# Antibody Fv substitutions against an Acinetobacter cystatin domain-containing protein

The target is a cystatin domain-containing protein from Acinetobacter: MRLSIIGALAVAMTVLVKDKAVKCKKFELTDVSSGELIAARTLATEGQYFAIHEMVAKIQLIDDKGNKYQVTYEMLADTSSANFKKFEEMDYELQLKLNAESLENPSS

The starting Fv, with heavy (HC) and light (LC) chains each numbered sequentially: VH: QITLKESGPTLVKPTQTLTLTCTFSGFSPYLSVLQVSWIRQPPGKALEWLASIYSDDRKFYNPSLKSRLTVTKDTSKNQVVLTMTNMDPVDTATYYCARMRDMNFVYWGQGTLVTVSS VL: DIQMTQSPSSLSTSVGDRVTITCRASQDVEDFVAWYQQKPGKAPKLLIYDADILQSGVASRFSGSGSGTDFTFTISSLQPEDVATYFCQQDYDAEFTFGQGTKLEIK

Modelled complex:
Amino acid sequence: MRLSIIGALAVAMTVLVKDKAVKCKKFELTDVSSGELIAARTLATEGQYFAIHEMVAKIQLIDDKGNKYQVTYEMLADTSSANFKKFEEMDYELQLKLNAESLENPSS
Amino acid sequence: QITLKESGPTLVKPTQTLTLTCTFSGFSPYLSVLQVSWIRQPPGKALEWLASIYSDDRKFYNPSLKSRLTVTKDTSKNQVVLTMTNMDPVDTATYYCARMRDMNFVYWGQGTLVTVSS
Amino acid sequence: DIQMTQSPSSLSTSVGDRVTITCRASQDVEDFVAWYQQKPGKAPKLLIYDADILQSGVASRFSGSGSGTDFTFTISSLQPEDVATYFCQQDYDAEFTFGQGTKLEIK
């Protein structure tokens, strides 16, 4: 079971579900394996940032009904810098939580 | 900042096929992501959306024109191509490409006037 | 498809006046409405999205409001450079539609 954290977006983001717009005000950030981070980096083409691809692998957007949606590179590249700051803050908080659980279970 | 530019013929005869190309240039992180709509505007008239292509290759077409439209992309060239078959004088318009942020048209090309006449 | 009906079709008013333009959707579009400014010979420019969110770099005299089917675009104090045609657009679904436009002039 993977550890995750729920955060609030600074600015709402819109997902196109089939042909309908869906507004999301929250996100879930989930821990990923080192292999998944490496795989995310391999998706970068010329001019793309590894950090954005890595974040794409971790984030799902959440609508007001609790449905979760995958993000794309361009969604994260085009969104407000305030949103990306939220993603980074929650990623840091998740890493702190993972470290605390590791210390509680040193034999694991 | 990105720049979009429409290119293609400015004069087309009735029944011919129009092919327009949208070429991206500018800020590096956006050049590898092609998410574009085509919109036209007859002189002095309203904007009419034609087609969209998303980064995951989903394509959407104006229902009244769907049988005449095809949109494709070539990410290696930073290009999106619109093809519109069976052109008619009523299709005379300025044709724009626009890059979408989510579902809003934030970056627009300058537009190209296409005249359809014999 | 979703029709966007804009009014008035044209408007002539004085510098400093408050300008109001309305747009009505043929069905509930929640807050998925954008407003564009288009000057003669130029491409449209996004001013407002999600009914009331000001696009980055747009002057604060522009604002929007509404939800559901009825939407309003406002210029709090008209400036000479605001002479243009204004369009609303629904982005509730992927089959985008625009209002007919409102041509704004100065007396």

All structures here are computed, so every effect on binding is a prediction rather than a measurement.

## The loops around target Asp78 and Leu16

The first candidate is HC Arg101Asn/LC Tyr92Trp. The CDR-H3 arginine rests against target Asp78, and the CDR-L3 tyrosine shares a backbone hydrogen bond with target Ala21. In the model, the pair seems highly unfavorable to binding. No reliable pose emerges to show which substitution is responsible, and the starting design remains the baseline.

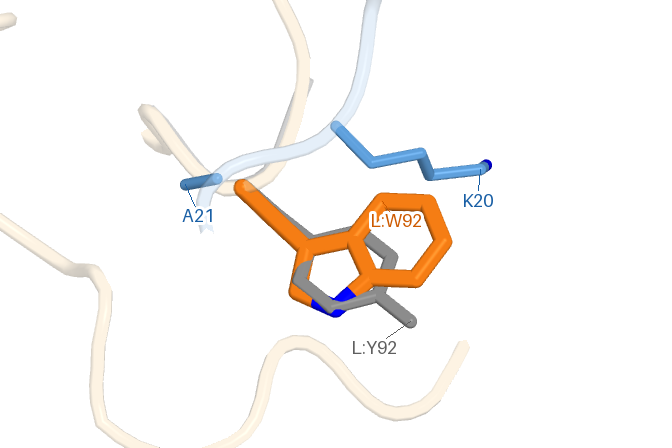
LC Tyr92Trp is overlaid on the earlier pose, with the old side chain gray, the new one orange, and target Lys20 and Ala21 blue. These views use one predicted model apiece and draw its polar contacts as dashes; the text goes by what most predictions agree on, which may be fewer bonds.

HC Phe60Asn/Arg101Pro replaces the same arginine and a CDR-H2 ring lying against target Leu16, Lys18 and Asp19. These substitutions sharply reduce predicted affinity. The Fv cannot be placed with confidence; lost hydrophobic surface or a proline-constrained loop could be the cause.

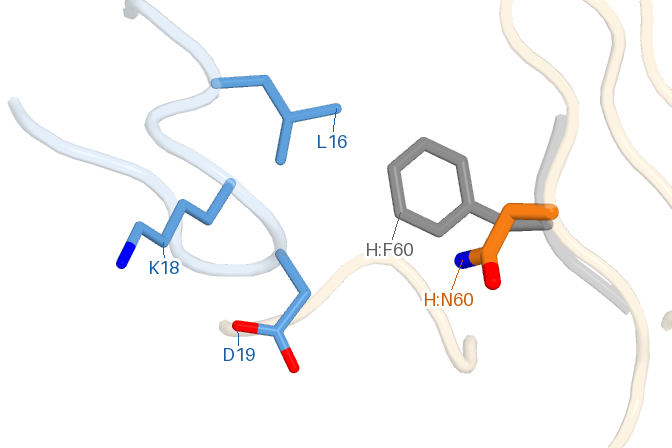
HC Phe60Asn is overlaid on the earlier pose near target Leu16, Lys18 and Asp19.

HC Tyr30Gly/Phe105Leu changes a CDR-H1 tyrosine that grazes target Ala77 and Asp78, and a CDR-H3 phenylalanine with no consistent target contact. With both applied, binding is expected to strengthen, and this becomes the baseline. HC Gly30 skims target Gly47 and Tyr73, LC Tyr92 gains contact with target Lys20, and HC Ser55 loses its hydrogen bond to target Glu74. Glycine may let the loop settle more comfortably, though neither substitution is tested alone.

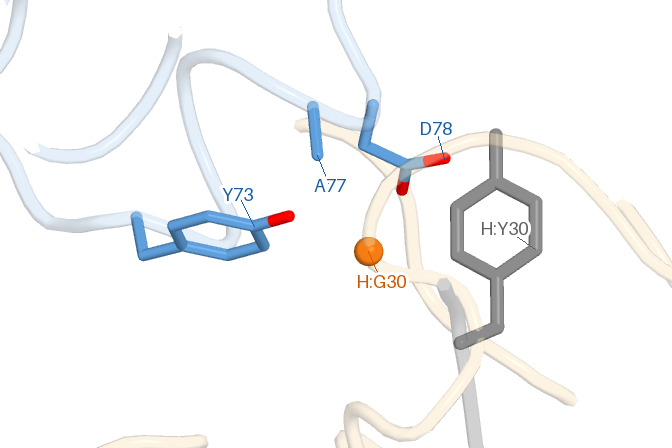
HC Tyr30Gly is shown with target Tyr73, Ala77 and Asp78.

HC Met100Asn/Arg101Tyr alters two CDR-H3 residues that only brush target Asp78 in this baseline. The variant's predicted engagement fades. HC Asn100 stays marginal, while HC Tyr101 lies against that aspartate and hydrogen-bonds to its backbone. The added contact may not repay the loss of positive charge beside an acidic residue.

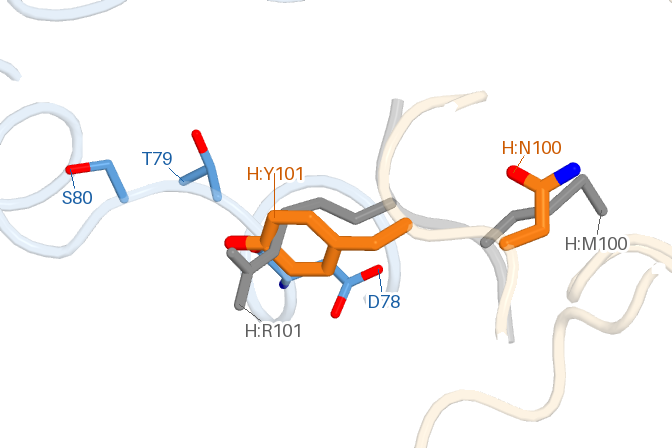
HC Met100Asn/Arg101Tyr is shown with target Asp78, Thr79 and Ser80.

HC Arg58Leu replaces a CDR-H2 arginine that leans on target Leu16 and hydrogen-bonds to the target backbone there and at Lys18. Applied to the baseline, it strongly disfavors modelled binding. Leucine still touches target Leu16, but the pose shifts, and HC Phe60 and Met103 lose their hold on that residue. The arginine's hydrogen bonds, which a leucine side chain cannot make, probably help position the Fv.

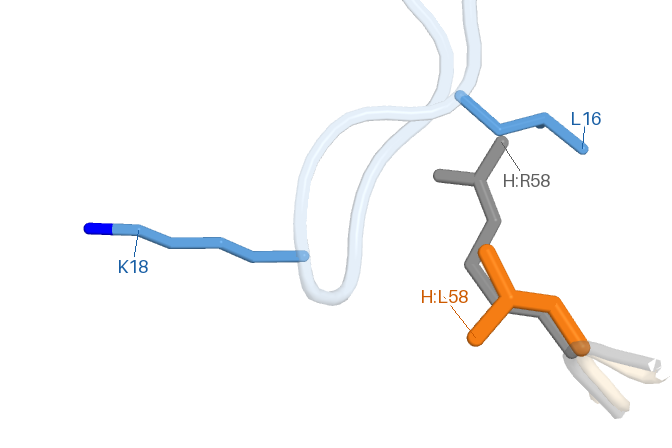
HC Arg58Leu appears near target Leu16 and Lys18, with the old binder overlaid on the new pose.

HC Gly30Asp/Arg101Glu puts acids at two lightly engaged positions, the first near target Gly47 and Tyr73, the second near target Asp78. The combination appears very unfavorable to predicted binding. No dependable pose results, but repulsion from target Asp78 and loss of glycine's flexibility are both plausible.

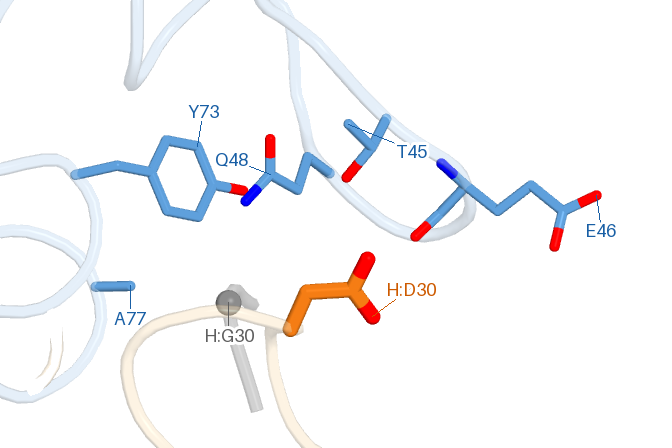
HC Gly30Asp is overlaid on the earlier pose near target Glu46, Gln48 and Tyr73.

## Target Met13 to Lys23 and the helix at Glu74

In HC Asp102Gln/LC Ala94Tyr, the original CDR-H3 aspartate touches target Thr14. The CDR-L3 alanine nestles against target Leu16 and Asp19, sharing a backbone hydrogen bond with the latter. The substitutions greatly reduce computed affinity. Glutamine hydrogen-bonds to the target backbone at Thr14 and tyrosine at Val17, but target Asp19 loses its backbone bond, and HC Phe60 leaves target Leu16 and Asp19. The tyrosine may crowd a site suited to a small residue.

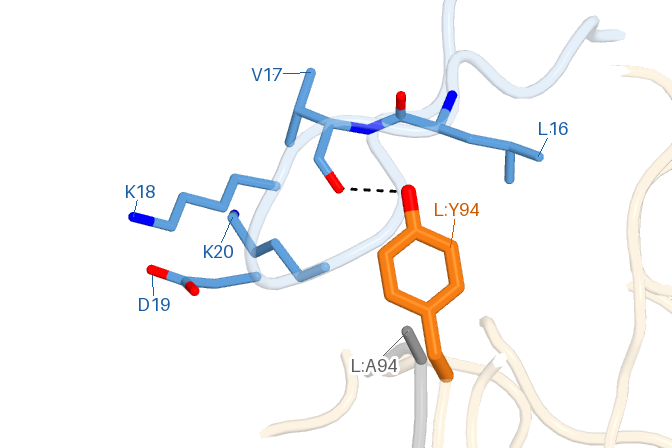
LC Ala94Tyr is shown with target Leu16 through Lys20.

HC Arg58Tyr/LC Ala94Lys replaces the arginine and alanine that both touch target Leu16 and bond to nearby target backbone. Modelled engagement falls steeply. Tyrosine keeps the packing without the hydrogen bonds, while lysine bonds to target Asp19 but leaves target Leu16. The salt bridge from LC Asp50 to target Lys23 also disappears, suggesting a disturbance that spreads along this stretch.

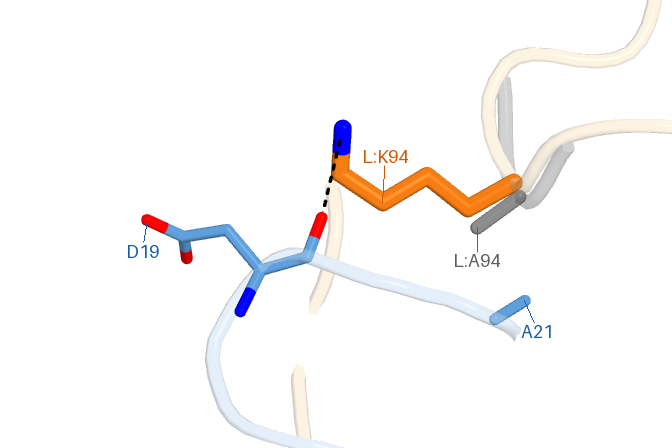
LC Ala94Lys appears near target Asp19 and Ala21, with the old binder overlaid on the new pose.

HC Val33Arg/Asp102Met changes the CDR-H1 valine against target Glu74 and the aspartate against target Thr14. With these applied, predicted binding weakens markedly. Arginine forms a salt bridge with target Glu74, methionine reaches target Met13, Met75 and Thr79, and the pose shifts. The longer side chains may win local contacts at the expense of overall fit.

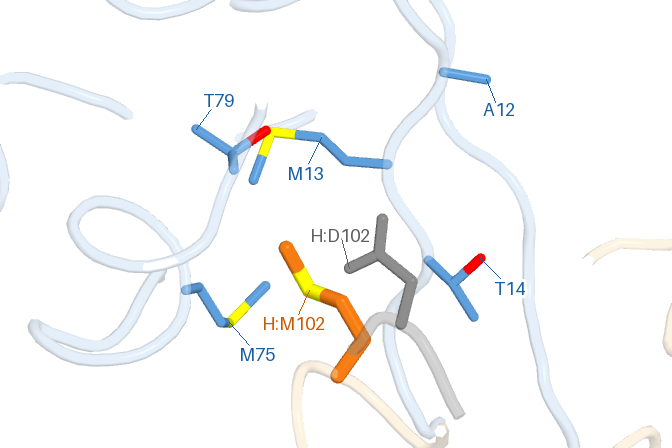
HC Asp102Met is shown with target Met13, Thr14, Met75 and Thr79.

HC Phe60Leu replaces the ring covering target Leu16 and Asp19. This variant's engagement is expected to fade. Leucine keeps both contacts, yet HC Met103 leaves target Leu16, HC Asp102 leaves target Thr14, and LC Glu30 approaches the like-charged target Asp64. The ring's shape probably supports the surrounding packing in a way that hydrophobicity alone cannot.

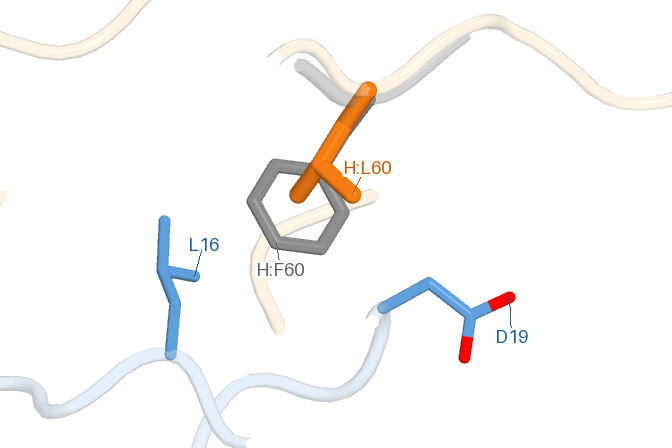
HC Phe60Leu appears near target Leu16 and Asp19, with the old binder overlaid on the new pose.

HC Arg58Glu/LC Asp31Trp exchanges the arginine bonded to target Leu16 and Lys18, and a CDR-L1 aspartate paired with target Lys23. In the baseline, this disfavors predicted binding. Glutamate only grazes target Lys18, and tryptophan lies against target Lys23 without balancing its charge. The missing hydrogen bonds and salt bridge may both contribute.

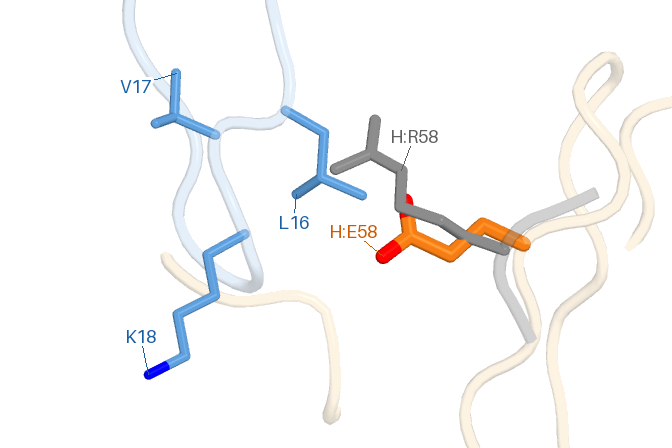
HC Arg58Glu is shown with target Leu16, Val17 and Lys18.

## CDR-H1 and CDR-L1

HC Ser32Thr adds a methyl group to a residue in slight contact with target Gln48. It seems favorable to modelled binding and joins the baseline. Threonine makes no lasting target contact, but the HC Gly30 backbone now bonds to target Tyr73, and HC Leu31 meets target Tyr49 and Ala77. The branched side chain may organize the loop, outweighing a lost bond between HC Arg58 and target Lys18.

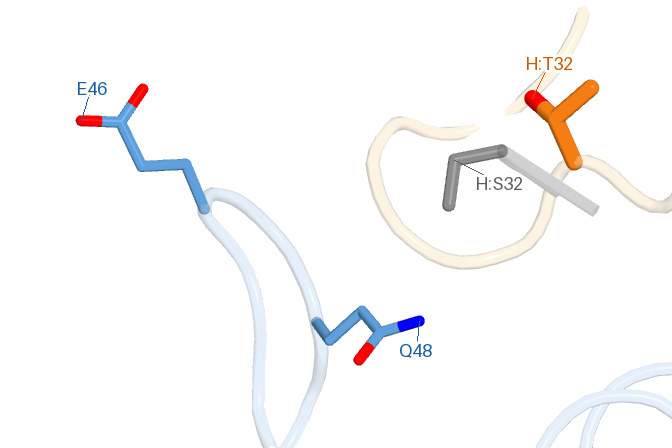
HC Ser32Thr is shown with target Glu46 and Gln48.

LC Phe32Met replaces a ring spanning target Ala21, Val22 and Lys23. The substitution is roughly neutral for predicted affinity and is not kept. Methionine still covers target Ala21 and Lys23, which may be enough, although LC Asp31 loses its salt bridge.

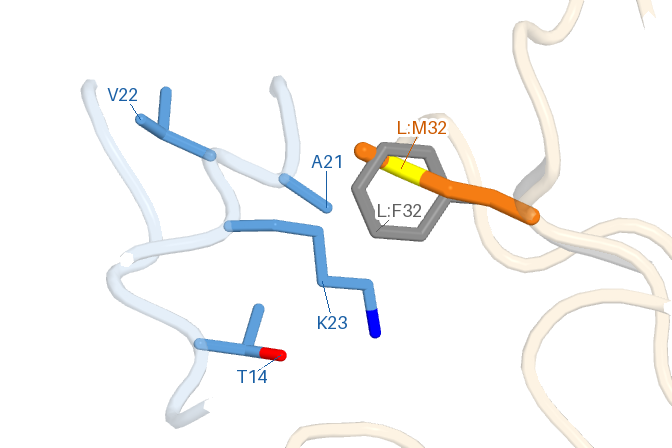
LC Phe32Met is shown with target Thr14, Ala21, Val22 and Lys23.

## CDR-H3 and CDR-L3

HC Arg99His/LC Asp93Tyr changes residues that form salt bridges with target Asp78 and Lys20, respectively. When the pair is applied, binding is predicted to strengthen, giving a new baseline. Histidine hydrogen-bonds to target Asp78, and tyrosine rests along target Lys20. Burying charge carries a desolvation cost that these residues may lessen, but the contacts alone do not explain the gain or assign it to either one.

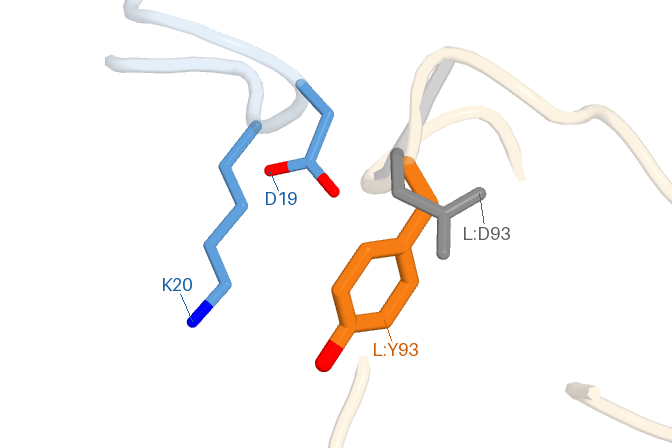
LC Asp93Tyr is shown with target Asp19 and Lys20.

In HC Asp102Trp/Met103Tyr, the original aspartate touches target Met13 and Thr14, bonding to the latter's backbone, while the methionine spans target Thr14, Leu16 and Ala21. The variant's computed engagement fades. Both rings merely skim the target, suggesting that they fit poorly where the smaller or more flexible side chains sit.

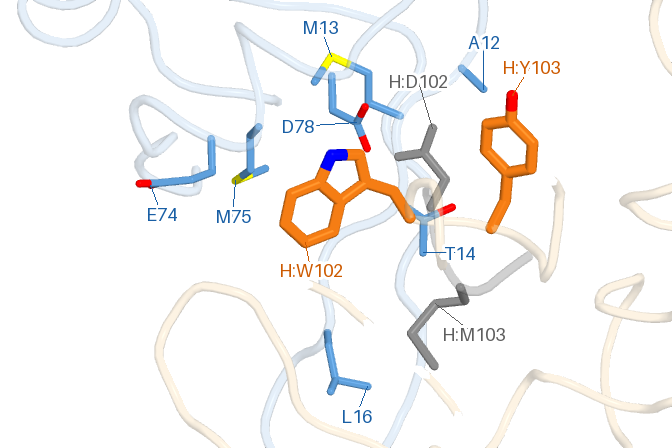
HC Asp102Trp/Met103Tyr is shown with target Met13, Thr14, Leu16 and Asp78.

## The whole interface

The best design carries HC Tyr30Gly/Ser32Thr/Arg99His/Phe105Leu and LC Asp93Tyr. It has a confidently modelled interface and is predicted to bind far better than the start.

Its sequence is: VH: QITLKESGPTLVKPTQTLTLTCTFSGFSPGLTVLQVSWIRQPPGKALEWLASIYSDDRKFYNPSLKSRLTVTKDTSKNQVVLTMTNMDPVDTATYYCAHMRDMNLVYWGQGTLVTVSS VL: DIQMTQSPSSLSTSVGDRVTITCRASQDVEDFVAWYQQKPGKAPKLLIYDADILQSGVASRFSGSGSGTDFTFTISSLQPEDVATYFCQQDYYAEFTFGQGTKLEIK

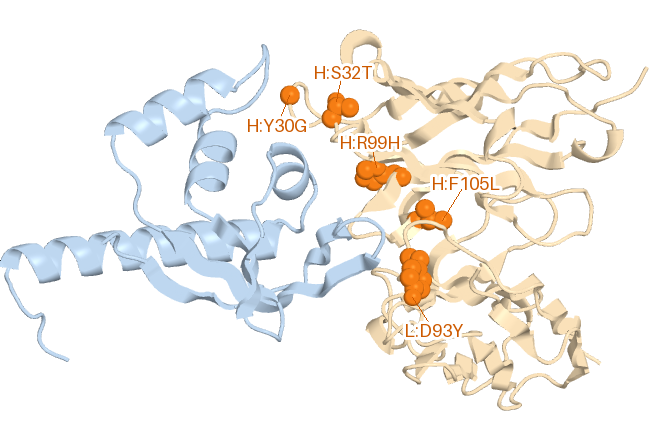
The final complex shows the target in pale blue and the Fv in pale orange, with side chains that differ from the start as orange spheres.

Around target Leu16, the predictions favor a hydrophobic cluster of HC Tyr54, Phe60 and Met103, with HC Arg58 bonding to the target backbone. Compact residues suit LC Ala94 and HC Asp102. LC Tyr92 and Tyr93 lie along target Lys20, while target Lys23 meets the acids LC Asp31 and Asp50 and either phenylalanine or methionine at LC position 32.

At the target helix, the favored arrangement pairs Asp78 with a hydrogen-bonding HC His99 and a positive HC Arg101, alongside a CDR-H1 carrying Gly30, Thr32 and Val33. The clearest predicted penalties come from giving up HC Arg58's hydrogen bonds or HC Phe60's ring. Replacing HC Arg101 or enlarging HC Val33, Asp102, Met103 or LC Ala94 also looks unfavorable, though that evidence comes only from paired substitutions.